The target is an RNA-binding protein from Clostridiaceae bacterium.

Target sequence: MTSFVHDIRPGMVVRSVAGHDKNSSYLVLQTAADRVWLCDGSSRPVSKLKLKNVRHVRIVDPDEQTEFLEDLQKLGDDGQKNARIRQLLSPYNLKHPLNPARNEGGT

Starting minibinder sequence: SSREQRKRIVRELLAQIVEAALRGDLEGLRYVRRRLYRLFRENSEYRRVLIIFIRPALRRLRQNPPDEKLRIAIEMIEQMLDVAEEIDRAYQQ

Backbone model:
Amino acid sequence: MTSFVHDIRPGMVVRSVAGHDKNSSYLVLQTAADRVWLCDGSSRPVSKLKLKNVRHVRIVDPDEQTEFLEDLQKLGDDGQKNARIRQLLSPYNLKHPLNPARNEGGT
Amino acid sequence: SSREQRKRIVRELLAQIVEAALRGDLEGLRYVRRRLYRLFRENSEYRRVLIIFIRPALRRLRQNPPDEKLRIAIEMIEQMLDVAEEIDRAYQQ
């Protein structure tokens, strides 16, 4: 670990701080060394995780949400997993002022 | 008053960040991060303490921290400022 501010753990919600997806929010599903595998249930569903360096994300919810992750594992269908993840992330997308193009509260 | 009690709670948690950083206590840092986030979600007055009273002092400390462990504590407090501001924006609708 290079720094505590980069101590990102599975179950946290993070936001991208760099690249084409800047200001997008994700659930952290996996971590290894300085890398995180991210899911938003939409453009990056559970079957197509986004890989980023820890330095390119910021923690917005450090609750590791162990029960939520356990409940995801019990779902047999990726569509159901993706829907639950979209619901989890909705407050961070609808209320974030950095997404001004969304007039009707998209998630 | 309850305002002063909330300031005291936040200051105590910030002192715990510094203490844990100086000891290299990773689990202590994780505990305080979770505790501060929960307080910030519960009541905007906790967020206000950090934003109003801690941010100016923190700017003065950033320039040349005296050692690596103090730098870690400062960086974590800056991260918690960002979290507090993010929660404010998320709940203002």
């Amino acid at each position: 670990m290079t720094s505590f501010v980069h101590d990102i753990r599975p179950g946290m919600v993070v936001r991208s701080v760099a690249g084409h997806d800047k200001n997008s929010s994700y659930l952290v599903l996996q971590t290894a060394a300085d890398r995180v595998w991210l899911c938003d249930g939409s453009s990056r569903p559970v079957s197509k995780l986004k890989l980023k360096n820890v330095r390119h994300v910021r923690i917005v919810d450090p609750d590791e949400q162990t029960e939520f992750l356990e409940d995801l594992q019990k779902l047999g269908d990726d569509g159901q997993k993706n829907a639950r993840i979209r619901q989890l992330l909705s407050p961070y997308n609808l209320k974030h002022p950095l997404n001004p193009a969304r007039n009707e509260g998209g998630t | 008053s309850s305002r002063e009690q909330r300031k005291r709670i936040v200051r105590e948690l910030l002192a715990q960040i510094v203490e844990a950083a100086l000891r290299g206590d990773l689990e202590g840092l994780r505990y305080v991060r979770r505790r501060l986030y929960r307080l910030f979600r519960e009541n905007s007055e906790y967020r206000r303490v950090l934003i109003i009273f801690i941010r100016p002092a923190l700017r003065r400390l950033r320039q040349n921290p005296p050692d690596e462990k103090l730098r870690i504590a400062i960086e974590m407090i800056e991260q918690m400022l960002d979290v507090a501001e993010e929660i404010d924006r998320a709940y203002q609708q």

All structures and binding effects described here are computed predictions, not laboratory measurements.

The binder's Y37, on helix 2, rests against target V60 and P62, while E86, on helix 4, forms salt bridges with target R15 and R58. What do Y37→F and E86→L do to affinity? They sharply lower predicted affinity, and the starting design remains the running best. No reliable pose emerges. Leucine cannot pair with the arginines, a likely cost, though the missing tyrosine hydroxyl may also matter.

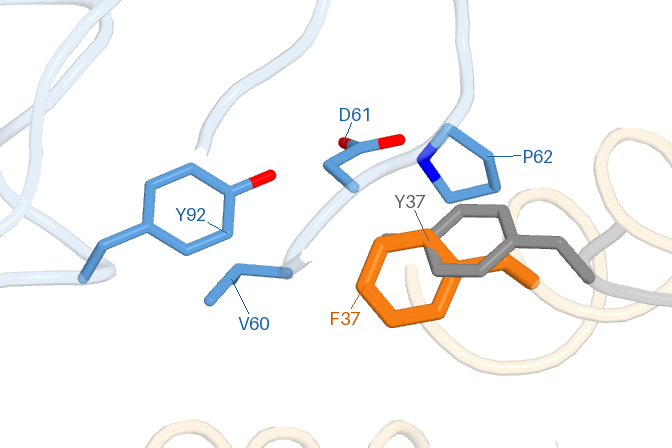
Y37→F near target V60, D61, P62 and Y92, with the old side chain gray, the new one orange and target residues blue. Throughout, dashed lines are the polar contacts of just the one model drawn; the text follows the consensus of the predictions, so the two can differ.

On helix 4, the binder's D82 grazes target R58 and V83 grazes target I59. With D82→E and V83→T, would you call the binder stronger or weaker? Stronger, by prediction, and this becomes the running best. T83 hydrogen-bonds to R58, while E82 still only brushes it. Binder Q79 also gains contact with R58, and E86 with target L94. Threonine is about valine's size but carries a hydroxyl, which plausibly suits this polar spot.

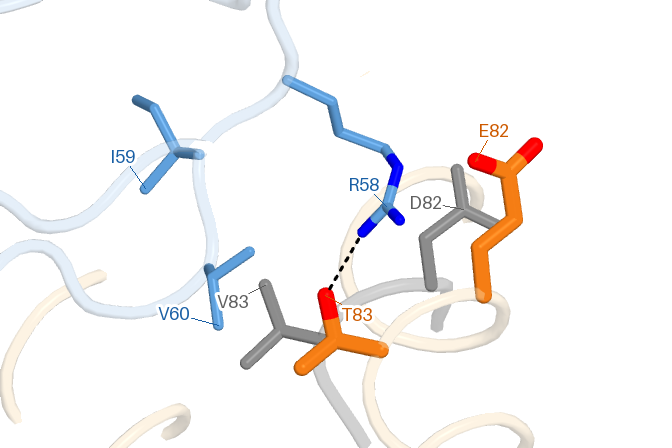
V83→T and D82→E near target R58, I59 and V60.

The binder's R34, on helix 2, lies against target P62, and A90, on helix 4, skims target L94. Do R34→S and A90→S weaken or strengthen the grip? They weaken the predicted grip and are dropped. S90 meets L94 more fully, but S34 scarcely reaches P62, and binder R30 loses its packing against target R9. Serine may be too short to replace arginine here.

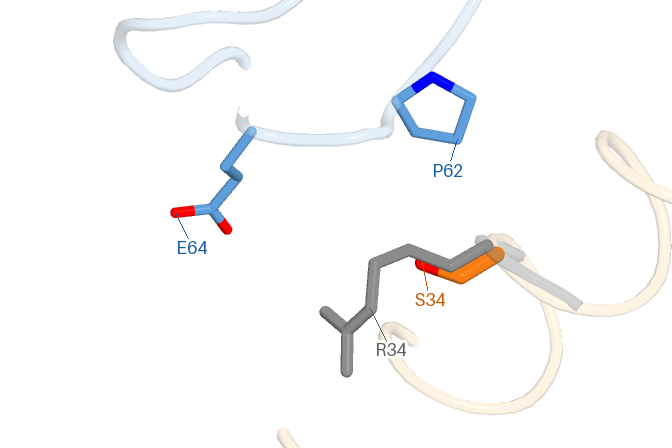
R34→S near target P62 and E64.

Binder E86 pairs with target R15 and R58 and touches L94, which A90 also brushes. Do E86→M and A90→M make a better binder? No, a worse one is predicted, so neither is kept. The pose moves, setting M86 against target R15 and V60, and M90 against Y92. The E86 salt bridges vanish, along with the T83 hydrogen bond to R58 and a salt bridge from binder R41 to target D61. Greasy contacts seem a poor trade for these polar ones.

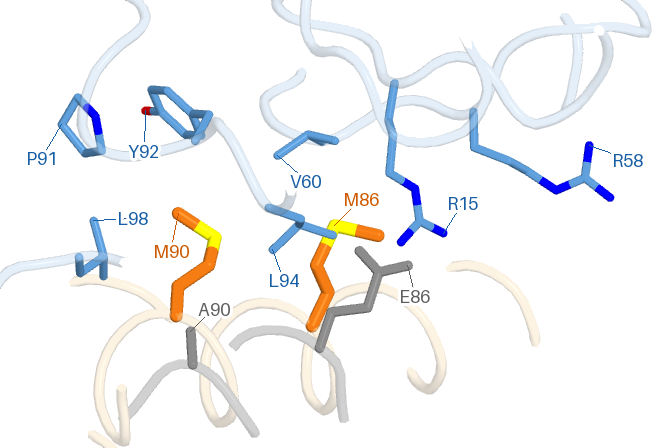
E86→M and A90→M near target R15, R58, V60, Y92 and L94.

On helix 4, binder Q79 touches target V5 and R58, and T83 hydrogen-bonds to R58. How would you rate Q79→N with T83→R: better, worse or equivalent? Much worse in the prediction, and the pair is discarded. The binder has no dependable placement. Arginine would put positive charge near target R15 and R58, and the shorter asparagine may fall short of glutamine's partners.

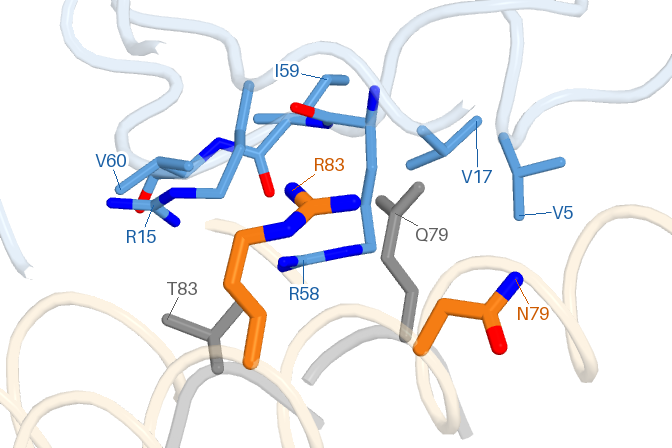
T83→R and Q79→N, laid onto the earlier pose, near target V5, R15, R58 and I59.

Binder E86 still pairs with the target's R15 and R58, with A90 at the edge of L94. Can E86→R and A90→G be regarded as beneficial? No, they are predicted to be highly detrimental and are left behind. With no trustworthy pose, the explanation rests on chemistry: charge reversal would turn attraction into repulsion, and glycine tends to loosen helices.

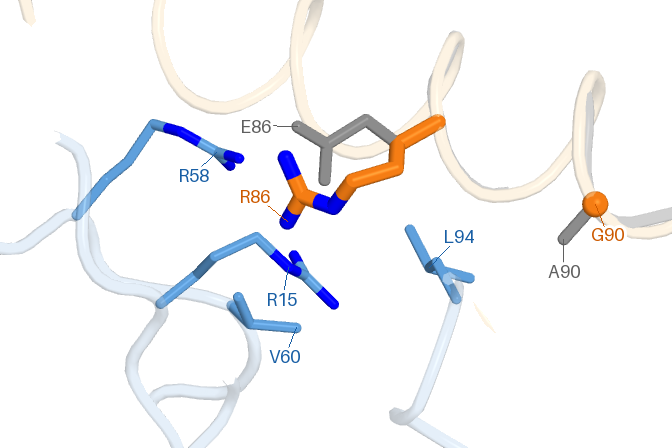
E86→R and A90→G, laid onto the earlier pose, near target R15, R58, V60 and L94.

The binder's L29, on helix 2, sits against target F4, while K69, on helix 4, has no lasting target contact. What do L29→F and K69→A do to affinity? They raise predicted affinity, giving a new running best. F29 keeps the F4 contact and A69 stays clear of the target. As the pose adjusts, binder A21 meets F4 while R30, R33 and M76 leave it, and R41 hydrogen-bonds to the backbone of target V60. Aromatic packing is a plausible cause, though this step cannot separate the mutations.

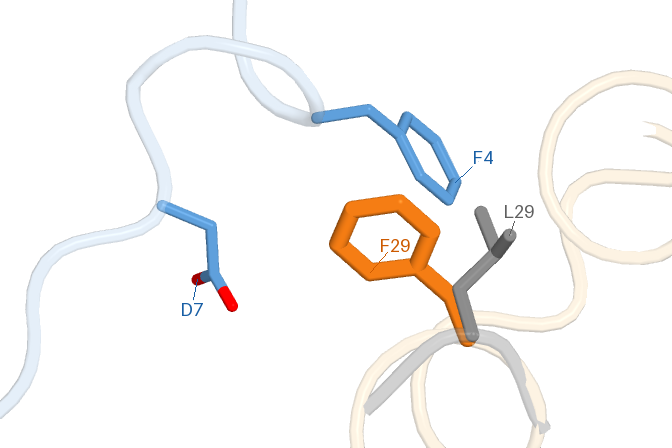
L29→F near target F4 and D7.

Binder A21, on helix 1, now touches target F4, and E75, on helix 4, touches target V5. With A21→G and E75→M, would the binder be stronger or weaker? Far weaker, as modelled, and the running best stands. No convincing pose is found. Glycine removes the methyl group that meets F4 and may destabilize helix 1; methionine's share is unclear.

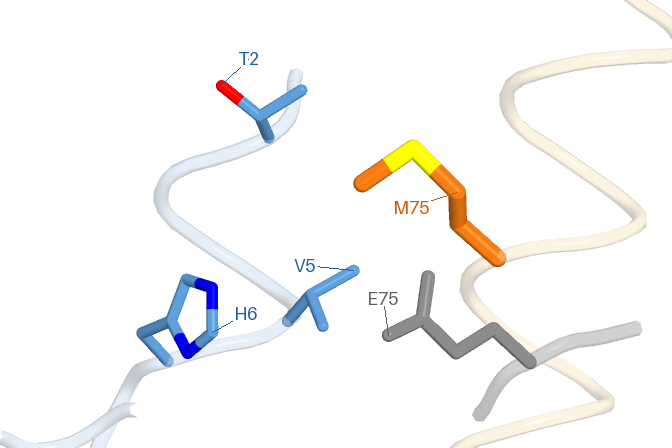
E75→M near target T2, V5 and H6.

On helix 2, binder R30 and R33 both form salt bridges with target D7. R30 also lies against the like-charged target R9, while R33 bonds to the D7 backbone and touches I59 and P62. Do R30→Y and R33→H weaken or strengthen the grip? They greatly weaken the predicted grip and are not retained. In a shifted pose, Y30 contacts F4 and D7 and bonds to the V5 backbone, but H33 merely grazes I59. Losing the charge pairing with D7 probably outweighs what tyrosine adds.

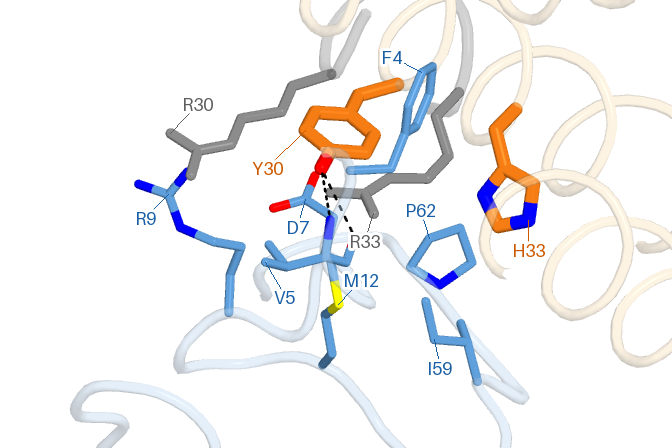
R33→H and R30→Y near target F4, V5, D7, R9 and I59.

Binder F29 leans on target F4, and Q79 on target R58. Do F29→A and Q79→M make a better binder? No, the prediction is for a far worse one, and both are set aside. Its placement is uncertain. Alanine would leave a gap beside F4, and methionine lacks glutamine's hydrogen-bonding amide.

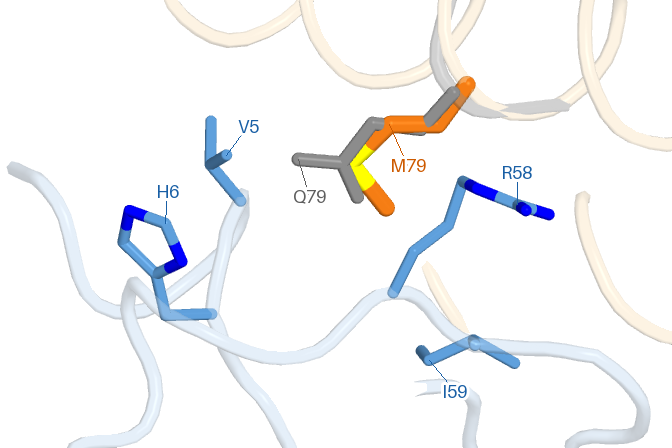
Q79→M, laid onto the earlier pose, near target V5, H6, R58 and I59.

Binder F29 contacts target F4, while A90 now lies against target P97. Is the design with F29→Q and A90→V better, worse or equivalent? It is computed to be much worse and goes no further. No pose can be trusted. Polar glutamine is probably a poor partner for the F4 ring, and branched valine is less comfortable in a helix than alanine.

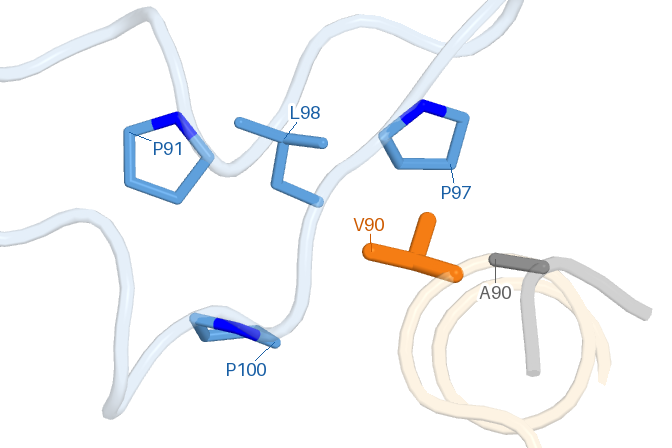
A90→V, laid onto the earlier pose, near target P91, P97, L98 and P100.

The binder's D25, in the loop before helix 2, brushes target F4, and L26, on that helix, presses against it. Can D25→K and L26→K be considered beneficial? No, they are expected to be very harmful and are dropped. The model settles on no clear pose. Charged lysine in place of leucine likely spoils the oily surroundings of F4.

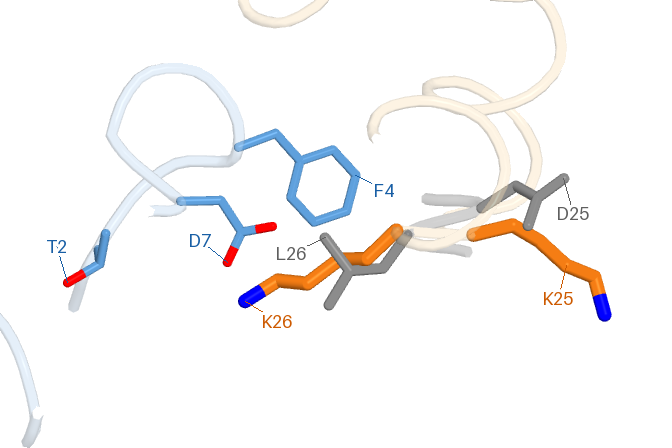
L26→K and D25→K near target T2, F4 and D7.

Binder R33 holds target D7 by side chain and backbone and touches I59 and P62, while Y91, on helix 4, rests on target N99 and P100. What do R33→D and Y91→F do to affinity? Predicted affinity falls steeply, and neither is kept. There is no reliable pose, but an aspartate facing D7 should repel it, making this a likelier cause than the lost hydroxyl.

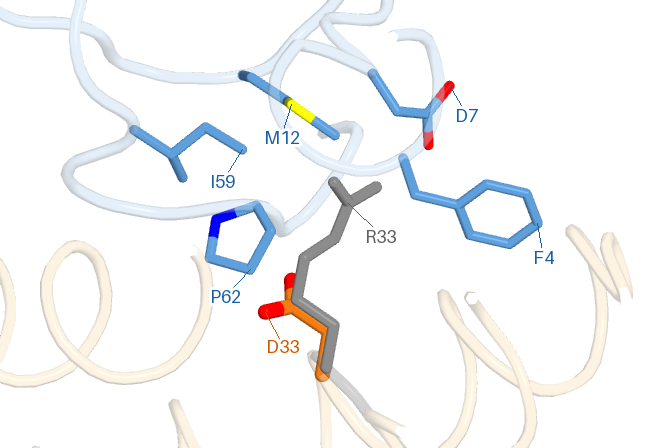
R33→D, laid onto the earlier pose, near target D7, M12, I59 and P62.

In the running best, binder E82 now forms a salt bridge with target R58, while T83 hydrogen-bonds to R58 and the I59 backbone and touches V60. With E82→D and T83→V, would you call the binder stronger or weaker? Weaker, by prediction, so E82 and T83 stay. D82 preserves the salt bridge, but V83 touches R58 without any hydrogen bonds. This reversal of the earlier step suggests that the threonine hydroxyl is the more important feature.

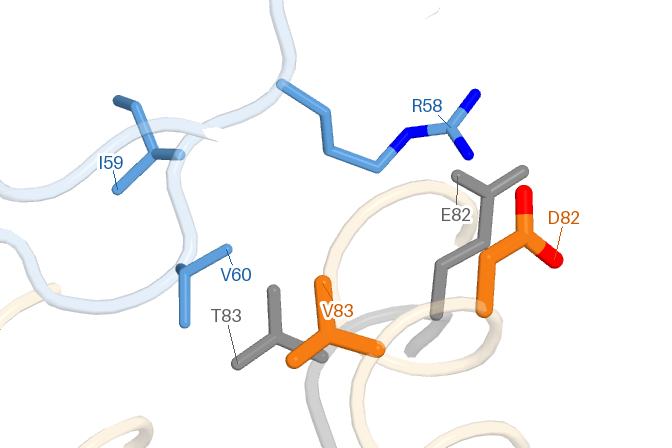
T83→V and E82→D near target R58, I59 and V60.

Binder L26 and F29 both nestle against target F4. Do L26→M and F29→D weaken or strengthen the grip? They severely weaken the modelled grip and are discarded. No credible pose results. Methionine is a mild substitute for leucine, so the likelier problem is a charged aspartate beside a hydrophobic ring.

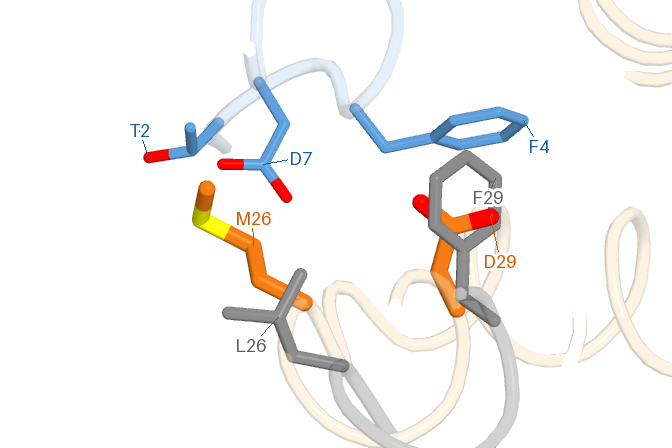
L26→M and F29→D near target T2, F4 and D7.

Binder T83 hydrogen-bonds to target R58 and I59, and E86 pairs with R15 and R58. Do T83→I and E86→L make a better binder? No, a much worse one is predicted, and the running best is unchanged. The binder repositions, with I83 against I59 and L86 only skimming R15 and V60. Binder A21 also loses target F4. The arginine patch apparently needs polar partners, which neither replacement supplies.

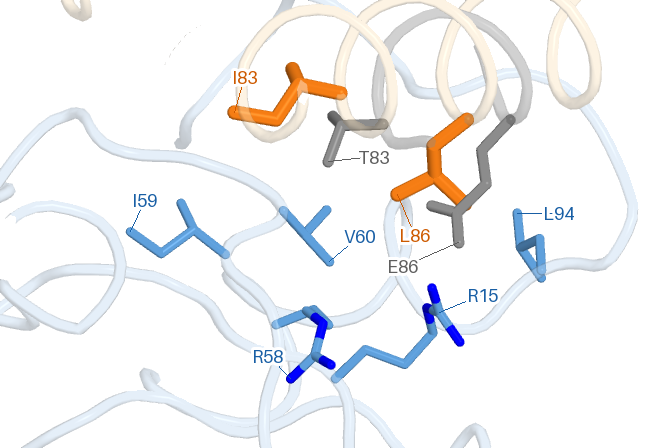
E86→L and T83→I near target R15, R58, I59, V60 and L94.

Binder T83 sits against target R58, I59 and V60, and Y91 against target N99 and P100. How do T83→D and Y91→A rate: better, worse or equivalent? Far worse in the prediction, so both are dropped. In an altered pose, D83 forms salt bridges with R15 and R58 but lacks threonine's bond to the I59 backbone, and A91 has no lasting contact. Either loss could be responsible, and extra salt bridges evidently do not guarantee a gain.

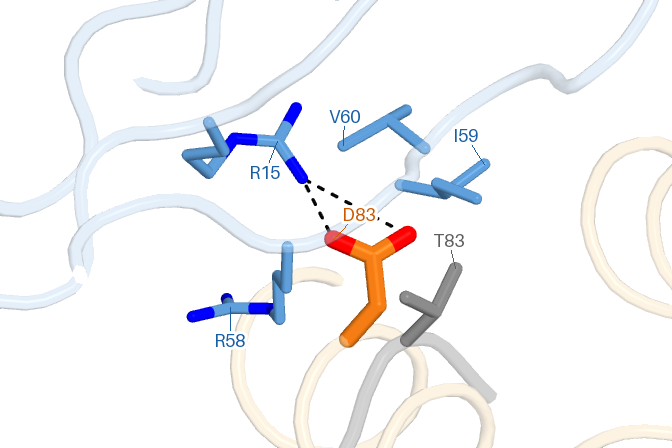
T83→D near target R15, R58, I59 and V60.

Binder F29 meets target F4, while I72, on helix 4, lightly touches target M1 and V5. Can F29→H and I72→L be regarded as beneficial? No, they are predicted to be strongly detrimental and are not carried forward. H29 still touches F4 and bonds to its backbone, and L72 contacts T2 and V5, though binder R41 and T83 lose their hold on target V60. These contacts hardly explain so large a drop; histidine may be too polar for the site.

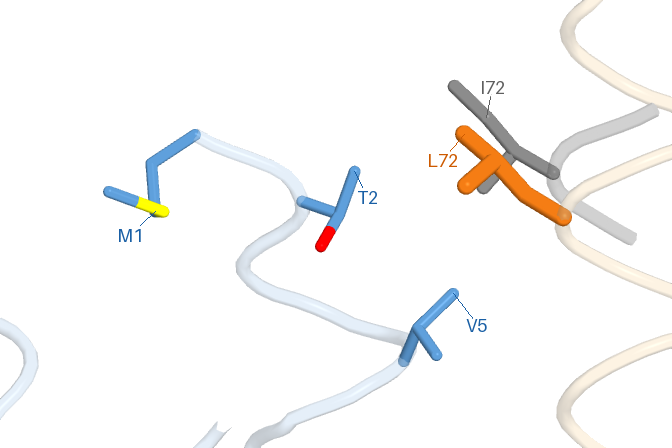
I72→L near target M1, T2 and V5.

Binder A21 touches target F4, while M76, on helix 4, has no persistent target contact. What do A21→I and M76→V do to affinity? They raise predicted affinity, and both join the running best. I21 reaches target M1 as well as F4, and V76 fits against F4 and V5. Binder Q79 gains hydrogen bonds to the V5 and I59 backbones. Together the branched side chains probably enclose the target's N-terminal segment more snugly.

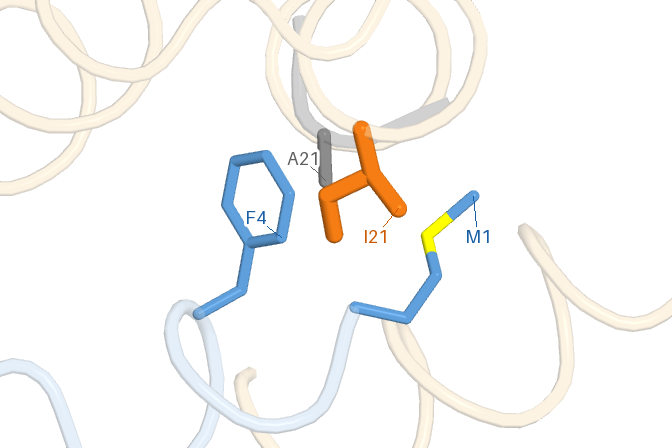
A21→I near target M1 and F4.

The best design overall carries A21→I, L29→F, K69→A, M76→V, D82→E and V83→T. It has a confidently modelled interface and is predicted to bind far better than the start.

Final sequence: SSREQRKRIVRELLAQIVEAILRGDLEGFRYVRRRLYRLFRENSEYRRVLIIFIRPALRRLRQNPPDEALRIAIEVIEQMLETAEEIDRAYQQ

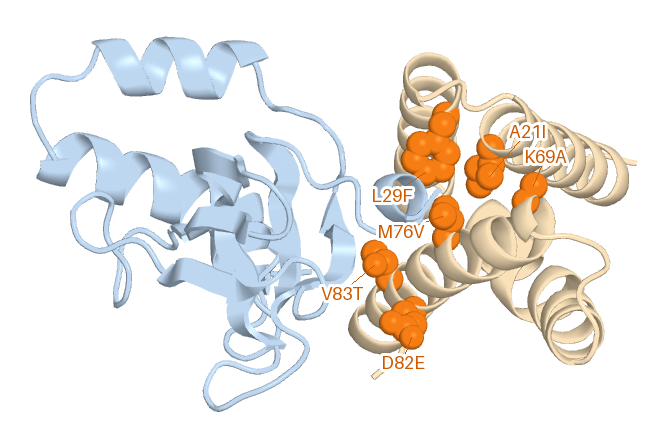
The whole final complex, with the target pale blue, the binder pale orange and side chains that differ from the start as orange spheres.

The predictions favor a hydrophobic cradle for target M1, F4 and V5, built from binder I21, L26, F29 and V76. They also favor complementary charge: binder R30 and R33 facing target D7, and E82 and E86 facing R58, with E86 also reaching R15. Binder Q79 and the small, neutral T83 supply hydrogen bonds to the target backbone, while R34, Y37 and R41 cover the target stretch from I59 to E64.

Because mutations came in pairs, individual preferences remain inferences. The predictions argue against small or polar side chains at binder position 29, glycine at 21, lysine at 26, giving up arginine at 33 or glutamate at 86, and hydrophobic or charged replacements for T83.